Designing a nanobody against L-rhamnose 1-epimerase

This site on L-rhamnose 1-epimerase poses a problem of mixed chemistry. Tryptophans, prolines and leucines lie among arginines and exposed backbone groups, so a binder must cover nonpolar surface while also accommodating polar atoms. The binder here is a 122-residue nanobody, numbered sequentially along its chain rather than by an antibody scheme. Every complex described is a computed model, and every binding outcome is a prediction drawn from such models.

Target sequence: MRRVAQVIGLRPGKAAEYRELHRAVPGPVLDRLRRSHIANYSIHLLGDRLFSYFEYHGEDLAADLALMADDPATQEWWRLTAPCQRPVDEAGPGAWWASGEQVFLME

Starting nanobody: EVQLVESGGGLVQAGGSLRLFCAASGFTFSAYIMAWLRQAPGKRREWVAMISIDSSTYYADSVKDRFTISRDNAKNTVSLQMNSLKPEDTAIYFCAAFPPFYFSSEDGLAHWGQGTQVTVSS

Structure prediction before any mutation:
């Protein structure tokens, strides 16, 4: 099992839209996340940044993410959410979300 | 098979212009964020420009107002128009693709091209 924590920025004026979108995430999008073995997925908004956390319980993260990227319902969802987002300076080359290093865990 | 193939690099005088192209195949192009990155000799690879799936654009401060990224979803291409080129823009330029949920990391969902050299002489 892997724990993934990430950060991305919000574009100016997009926080209200981002909140509204997440009031009722479409069922097929949630189903695709479950089929890709993603659990305990949360997104927290503070200021102009989004903090996400999820746990991955599968055997091949790259393959499960590729299935998400090929899923039509997920692609349509991203057409709504991605325009609200802006990569942060801390993101490495070729990254949309910036990854956080886990420095503490209590199970 | 996923492929990203860059072209359009070359030698240009300072103040000049170049247009880079990236041809993509093997994935649903319209669902991916497309980006240009560059790596100068002896330096780390840095992002240059990104274009989201709704065609919103993002630029590094060092290239803002000089470079323009665009995409053509019908042709599966992304381009970078580079104007007012400076010697410090000399680098290998790479095309990259990644979905908005997944990011480039050691886990391998970002797709990369082999790069095209841009050299700006004074």
């Amino acid at each position: 099992m892997r724990r993934v924590a990430q950060v991305i920025g919000l574009r100016p004026g997009k926080a209200a839209e981002y909140r509204e979108l997440h009031r009722a995430v479409p069922g097929p999008v949630l189903d695709r996340l479950r089929r890709s073995h993603i659990a305990n997925y949360s997104i927290h908004l503070l200021g102009d940044r989004l903090f996400s956390y999820f746990e991955y319980h599968g055997e091949d993260l790259a393959a499960d993410l590729a299935l998400m990227a090929d899923d039509p319902a997920t692609q349509e969802w991203w057409r709504l959410t991605a325009p609200c987002q802006r990569p942060v300076d801390e993101a490495g080359p070729g990254a949309w979300w910036a990854s956080g290093e886990q420095v503490f865990l209590m199970e | 098979e996923v492929q990203l193939v860059e072209s359009g690099g070359g030698l240009v005088q300072a103040g000049g212009s170049l247009r880079l192209f990236c041809a993509a195949s093997g994935f649903t192009f319209s669902a991916y964020i497309m980006a240009w990155l560059r790596q100068a000799p002896g330096k780390r690879r840095e992002w240059v420009a990104m274009i989201s799936i709704d065609s919103s654009t993002y630029y590094a401060d060092s290239v803002k107002d000089r470079f323009t990224i665009s995409r053509d979803n019908a042709k599966n291409t992304v381009s970078l128009q580079m104007n007012s080129l400076k010697p410090e823009d000399t680098a290998i330029y790479f095309c990259a693709a990644f979905p908005p949920f997944y990011f480039s990391s050691e886990d391998g969902l970002a797709h990369w091209g082999q790069g095209t050299q841009v050299t700006v002489s004074s």

Each design is made from, and compared with, the parent sequence, meaning the best one so far.

1. Could you tell me whether A31S, in CDR1, tends to improve or spoil binding? Result: It seems to do neither in the prediction. Serine keeps alanine's contact with target Gln75 and adds a hydrogen bond to target Arg79. Elsewhere, binder Ser56 loses its bond to target Arg11, which may offset the gain. The substitution is not kept.

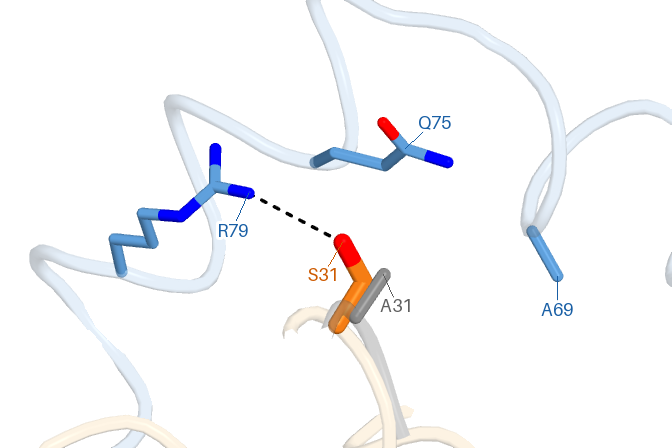
A31S beside target Ala69, Gln75 and Arg79, with the old side chain gray, the new one orange and target residues blue. Each close-up shows one of several predicted models, with close polar atoms joined by dashes; some don't hold up in repeat predictions, and the text doesn't count them.

2. If D54R were made in CDR2, would binding suffer? Result: Yes, predicted binding would suffer badly. Binder Asp54 rests against target Pro83, whereas the arginine variant cannot be placed reliably. A long cation may be unwelcome near the target's arginines, though there are no dependable contacts to confirm this. Aspartate stays.

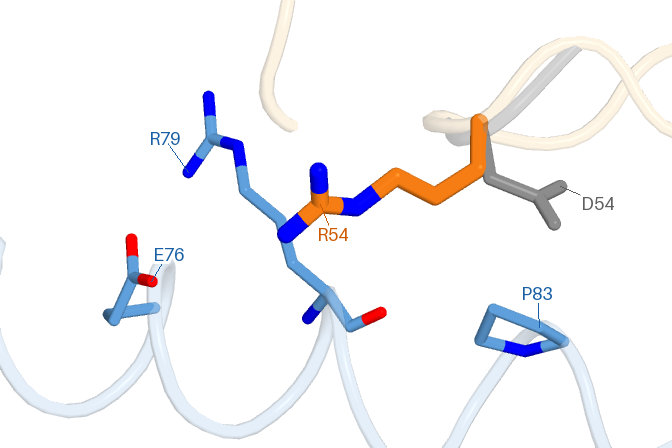
D54R laid onto the parent's pose, with target Glu76, Arg79 and Pro83.

3. How would you evaluate the joint effect of F103Y, D107W and L109F, all in CDR3? Result: There is no discernible effect on predicted affinity. Binder Tyr103 keeps target Ala95 and adds Gly94, while binder Phe109 keeps target Ala62 and Leu65 but loses Ala66. Tryptophan gives up aspartate's salt bridge to target Arg2 and finds no steady partner. That bridge may be dispensable, or the effects may cancel. The parent sequence stands.

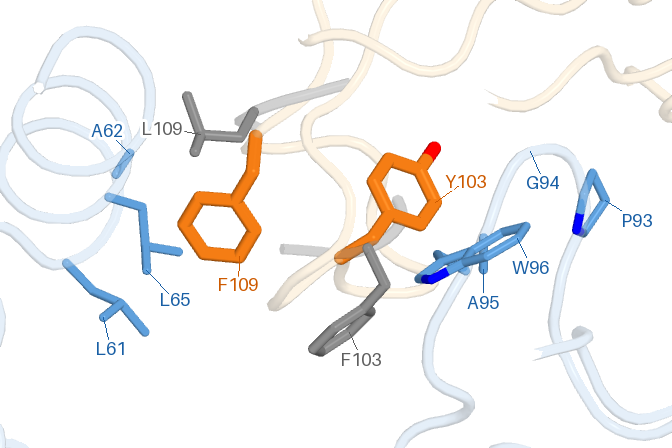
F103Y and L109F, with target Ala62, Leu65, Gly94 and Ala95.

4. What does S52N, in CDR2, do to the strength of the complex? Result: It is predicted to strengthen it. Serine only grazes target Ala82 and Trp96. The longer asparagine hydrogen-bonds to the Ala82 backbone and lies against Trp96, while binder Asp54 gains a salt bridge to target Arg11. The amide's extra reach probably helps seat the loop. S52N enters the parent sequence.

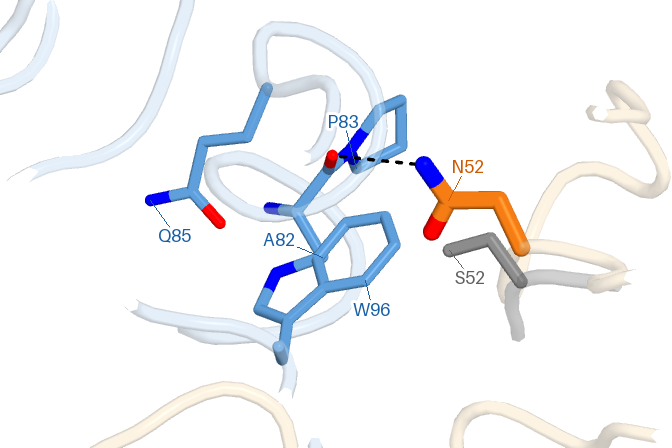
S52N, with target Ala82, Pro83, Gln85 and Trp96.

5. Does D54K, in CDR2, leave binding unchanged? Result: No, predicted binding goes down sharply. The aspartate it replaces pairs with target Arg11 and touches Pro83, and the lysine variant settles into no trustworthy arrangement. As with arginine at this position, charge repulsion is a plausible cause. Aspartate is retained.

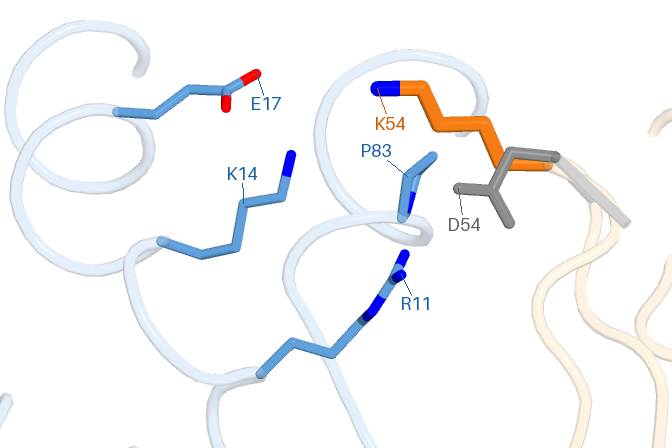
D54K laid onto the parent's pose, with target Arg11, Lys14, Glu17 and Pro83.

6. What happens to binding in the CDR3 variant F101L? Result: Predicted binding likely stays put. Binder Phe101 occupies a pocket lined by target Ile38, Tyr41, Phe54, Leu65, Met68 and Trp78. Leucine reaches only Met68 and Trp78, while the backbone of binder Pro100 gains a hydrogen bond to target Trp97. A smaller nonpolar group apparently suffices, but with no advantage it is not adopted.

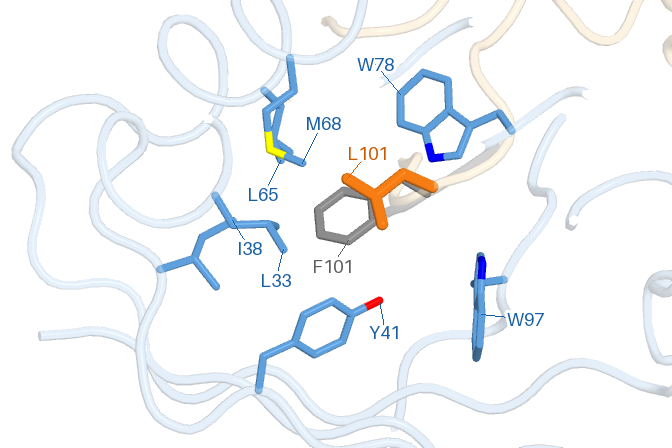
F101L, with target Ile38, Tyr41, Leu65, Met68 and Trp78.

7. Would you say that I53D, in CDR2, tends to improve or spoil binding? Result: It tends to spoil modelled binding severely. Isoleucine lies against target Arg79 and Ala82. Aspartate forms a salt bridge with Arg79 but leaves Ala82, and binder Asn52 comes away from target Trp96. The new charge pair probably cannot repay the lost packing and the cost of stripping water from a carboxylate. The design is set aside.

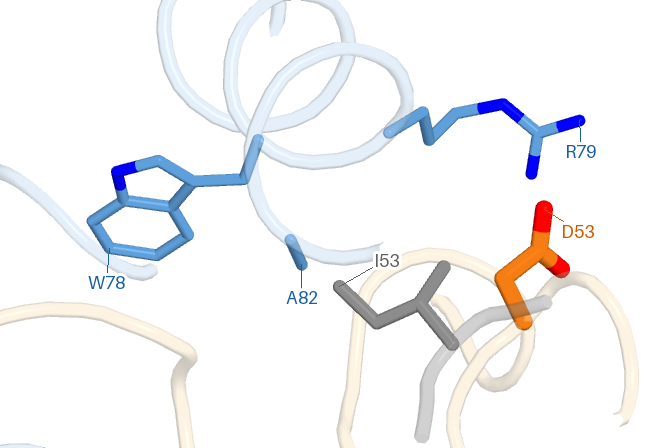
I53D, with target Trp78, Arg79 and Ala82.

8. If I53L were made at the same position, would binding suffer? Result: No, predicted binding would actually improve. Leucine preserves the contacts with target Arg79 and Ala82 and also reaches Trp78 on that helix. It is the same size as isoleucine but branches farther from the backbone, so the gain seems to come from shape. L53 joins the parent sequence through I53L.

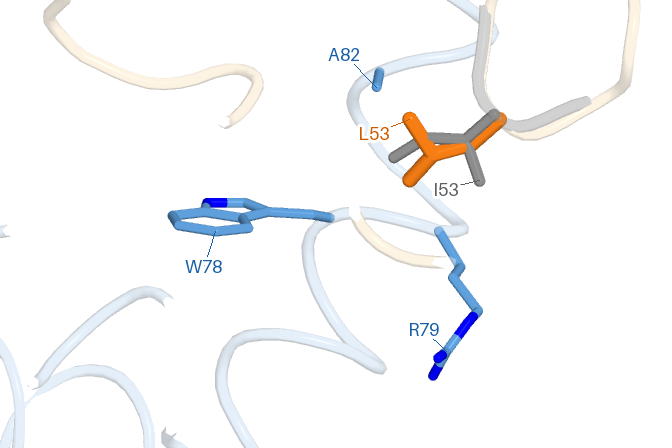
I53L, with target Trp78, Arg79 and Ala82.

9. How would you evaluate the effect of D54E, in CDR2, on affinity? Result: Computed affinity decreases greatly. Glutamate still touches target Pro83 but loses the salt bridge to Arg11. Binder Asn52 also lets go of target Ala82 and Trp96, and binder Leu53 leaves Ala82. The charge is unchanged, so one extra methylene appears enough to upset the loop's fit. Aspartate stays.

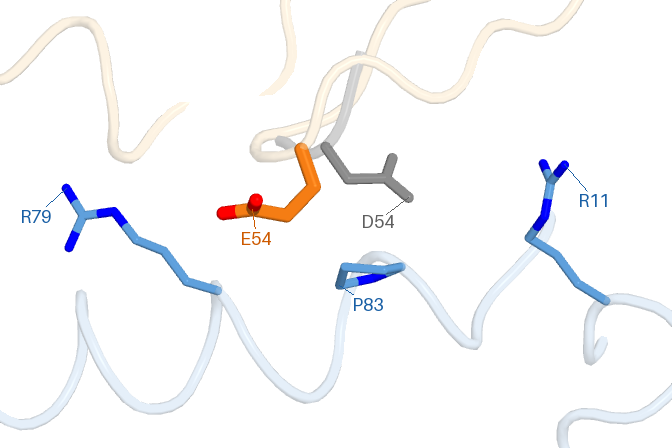
D54E, with target Arg11, Arg79 and Pro83.

10. What does S105I, in CDR3, do to the strength of the complex? Result: Nothing notable is predicted. Serine has no lasting partner, whereas isoleucine meets target Pro93 and Gly94. Binder Phe103 loses Gly94 at the same time, so one side chain may simply take over from another. The parent sequence is unchanged.

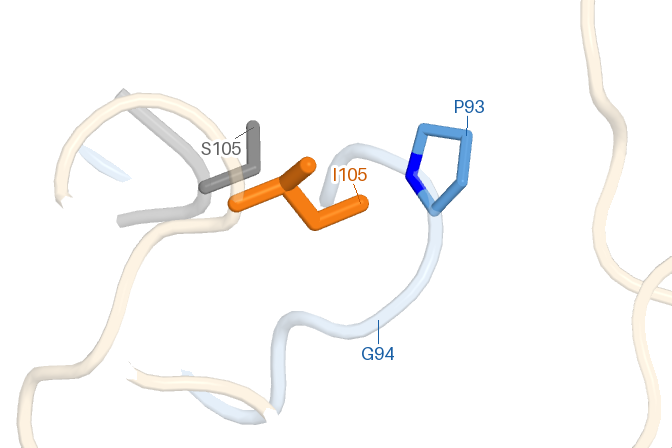
S105I, with target Pro93 and Gly94.

11. Does combining L53T and S56T in CDR2 with Y102F in CDR3 leave binding unchanged? Result: No, predicted binding goes down. Binder Thr53 only skims the helix that leucine covers, while binder Thr56 keeps the hydrogen bond to target Arg11. Lacking a hydroxyl, binder Phe102 loses the bond to target Arg2 and trades target Val4, Leu61 and Leu65 for Tyr41 and Trp97. The individual effects cannot be separated, and none of the substitutions is kept.

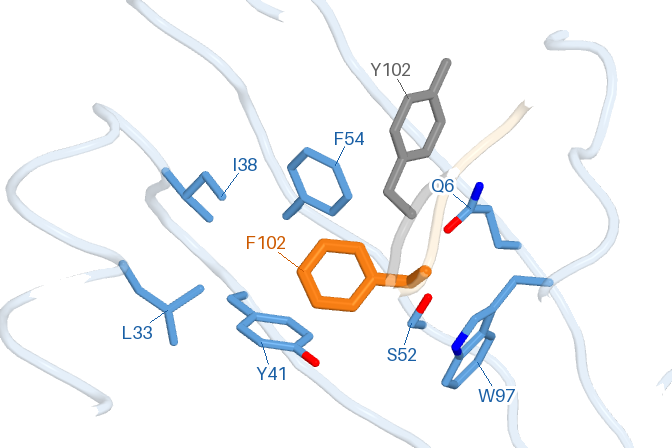
Y102F, with target Gln6, Tyr41, Phe54 and Trp97.

12. What happens to binding with S56D and Y58A in CDR2 plus F101Y in CDR3? Result: It is expected to go down a long way. Binder Asp56 turns a hydrogen bond with target Arg11 into a salt bridge, but binder Ala58 forfeits tyrosine's contacts with target Pro87 and Asp89. Binder Tyr101 retains only target Met68 and Trp78, and binder Asn52 loses target Ala82 and Trp96. Removing a ring and bringing a hydroxyl to a greasy pocket could both contribute. The parent sequence stands.

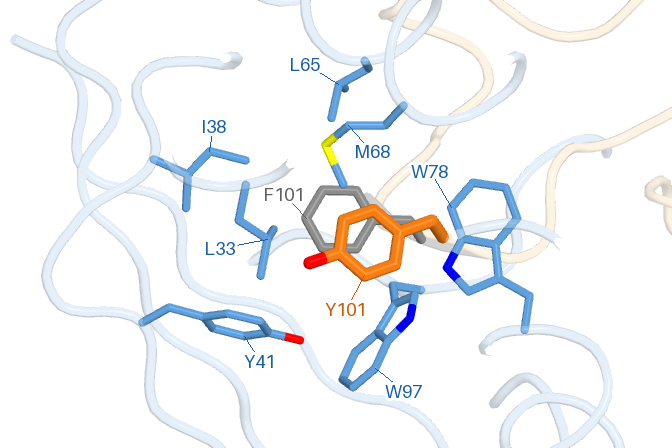
F101Y, with target Ile38, Tyr41, Met68 and Trp78.

13. Could you tell me whether D107W alone, in CDR3, tends to improve or spoil binding? Result: In the model it seems to do neither. The salt bridge to target Arg2 disappears, and here the indole lies against target Val4, Leu61 and Leu65. Nonpolar contact may compensate, although design 3 hints that the bridge is worth little anyway. The substitution is not carried forward.

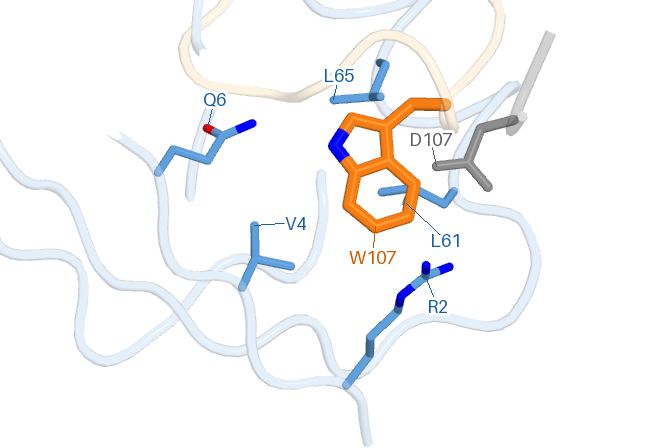
D107W, with target Arg2, Val4, Leu61 and Leu65.

14. If A31Y were made in CDR1, with N52T and Y58F in CDR2, would binding suffer? Result: Yes, it is predicted to suffer. Binder Tyr31 adds contact with target Arg79 and a hydrogen bond to Glu76, but binder Thr28 loses target Gln75. Binder Thr52 keeps target Trp96 without bonding to the Ala82 backbone. Binder Phe58 spreads over target Arg11, Arg86, Pro87 and Trp96 but cannot bond to Asp89. The lost hydrogen bonds may outweigh the added packing, and the set is dropped.

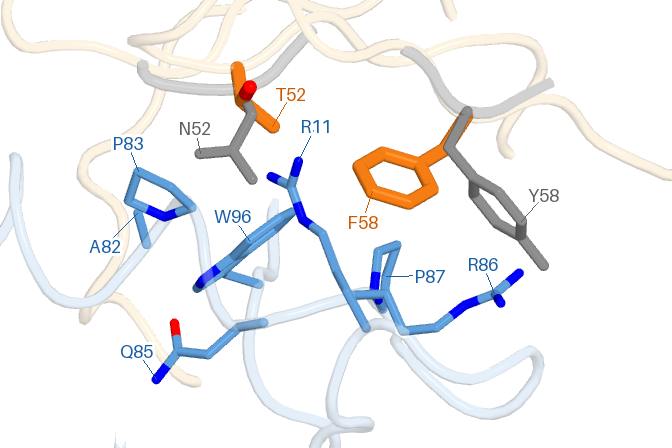
Y58F and N52T, with target Arg11, Ala82, Arg86, Pro87 and Trp96.

15. How would you evaluate the effect of M50R, in CDR2? Result: Computed affinity shows no discernible change. Arginine touches target Pro87 and Trp96 just as methionine does, presumably because its long stem can play the same part. The parent sequence keeps methionine.

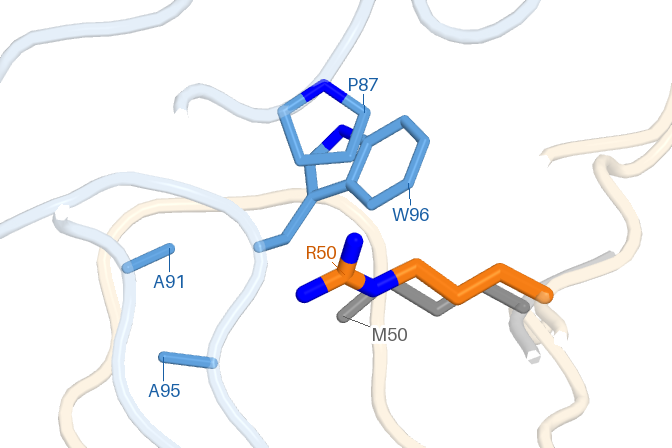
M50R, with target Pro87, Ala91, Ala95 and Trp96.

16. What do I33T in CDR1, Y58W in CDR2 and P99S in CDR3 do to the strength of the complex? Result: They are predicted to weaken it greatly. Binder Thr33 still meets target Trp96, but binder Trp58 loses target Pro87 and Asp89, and binder Ser99 merely brushes target Trp78, where proline sits snugly. CDR1 also loses hydrogen bonds to target Gln75 and Arg79, though it gains one to Asp70. An oversized ring or a looser CDR3 could be responsible. All are discarded.

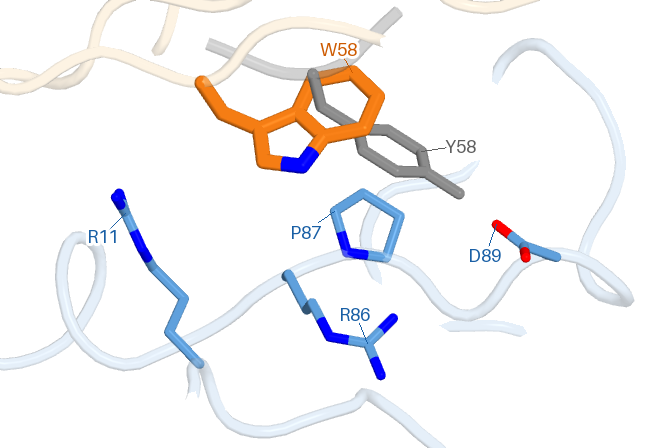
Y58W, with target Arg11, Arg86, Pro87 and Asp89.

17. Does the CDR3 combination F103S, S105I and D107E leave binding unchanged? Result: No, predicted binding goes up. Binder Ser103 exchanges phenylalanine's contact with target Gly94 and Ala95 for a hydrogen bond to the Trp96 backbone. Binder Ile105 lies against target Gly94 and bonds to it backbone to backbone, while binder Glu107 preserves the salt bridge to target Arg2. Since S105I alone is neutral, the smaller neighbor may let it settle closer, though glutamate could also contribute. All three enter the parent sequence.

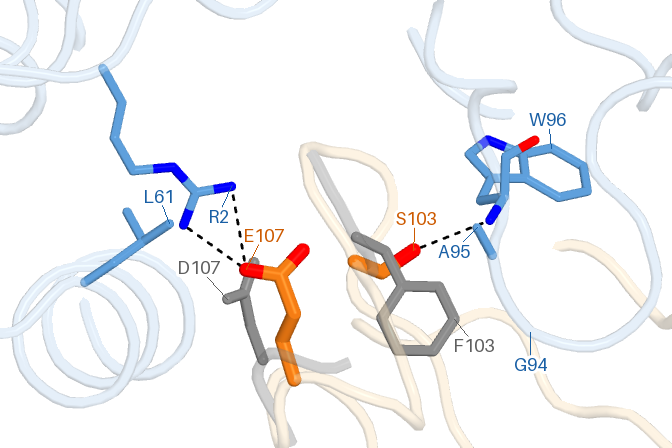
F103S and D107E, with target Arg2, Gly94, Ala95 and Trp96.

18. What happens to binding with T28S in CDR1, D54W in CDR2 and P99V in CDR3? Result: It is expected to fall steeply. Binder Ser28 keeps a hydrogen bond to target Gln75 and adds bonds to Asp70, while binder Val99 leaves target Trp78 for Leu65 and Ala69. Binder Trp54 trades the salt bridge with target Arg11 for contact with Ala82 and Trp96, and binder Asn52 loses its bonds to the target backbone. Earlier designs cast suspicion on D54W, but it is not isolated here. The parent sequence stands.

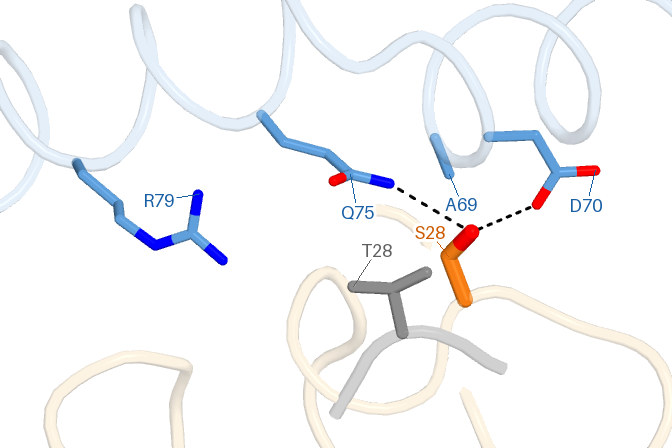
T28S, with target Ala69, Asp70, Gln75 and Arg79.

19. Would you say that S103F, I105S and L109F, together in CDR3, tend to improve or spoil binding? Result: They tend to spoil predicted binding. Binder Phe103 and Ser105 give up the bonds to the backbone of target Trp96 and Gly94. Binder Phe109 keeps target Leu65 but loses Leu61 and Ala62, and binder Tyr102 no longer bonds to target Arg2. This fits a useful role for the backbone bonds, although L109F may share the cost. None is kept.

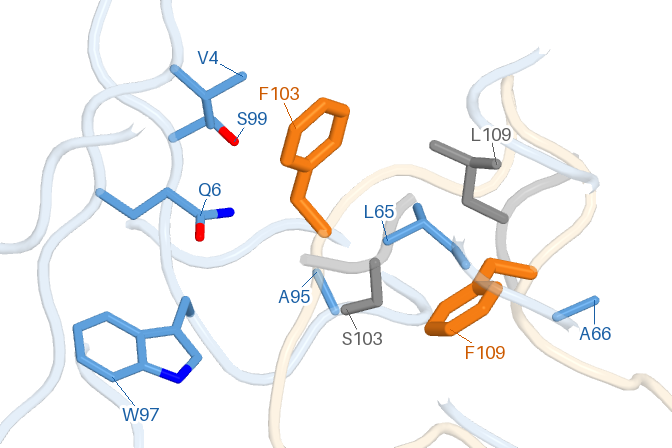
L109F and S103F, with target Gln6, Leu65, Ala95 and Trp97.

The best sequence overall is design 17, which carries S52N, I53L, F103S, S105I and D107E. Its predicted binding is far better than that of the starting nanobody, and its interface is modelled with confidence.

Final nanobody: EVQLVESGGGLVQAGGSLRLFCAASGFTFSAYIMAWLRQAPGKRREWVAMINLDSSTYYADSVKDRFTISRDNAKNTVSLQMNSLKPEDTAIYFCAAFPPFYSSIEEGLAHWGQGTQVTVSS

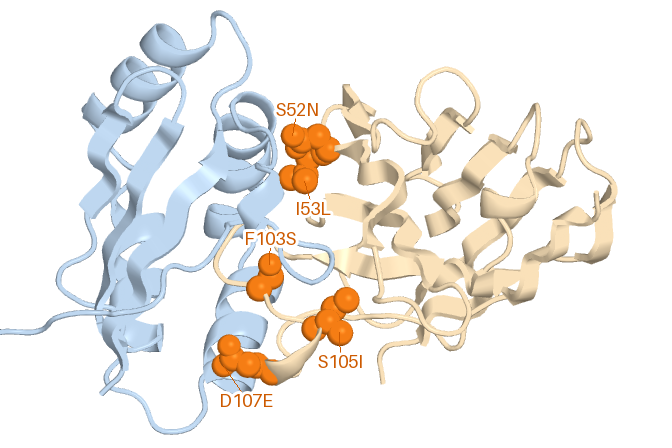
The whole final complex, with the target pale blue, the binder pale orange and side chains that differ from the start as orange spheres.

In CDR2, the predictions favor a precise fit: asparagine at binder position 52 to bond to the backbone of target Ala82 and Gln85, leucine at 53 to cover target Trp78, Arg79 and Ala82, and aspartate at 54 to pair with target Arg11. Binder Tyr58, against target Arg86 and Pro87, also seems worth keeping, although its replacements appear only in combinations.

In CDR3, they favor a nonpolar side chain at binder position 101, phenylalanine or leucine, against target Met68 and Trp78. They also favor binder Ser103 and Ile105 along the target's Gly94 to Trp96 backbone, as a set with binder Glu107. Binder Pro99, Tyr102 and Leu109 supply further packing, while positions 31, 50 and 107 tolerate the single substitutions tried.

The predictions argue against positive charge or extra length at binder position 54, and against aspartate at 53, even when it makes a salt bridge. Overall, they favor side chains sized to preserve their neighbors' hydrogen bonds over those that merely add contacts.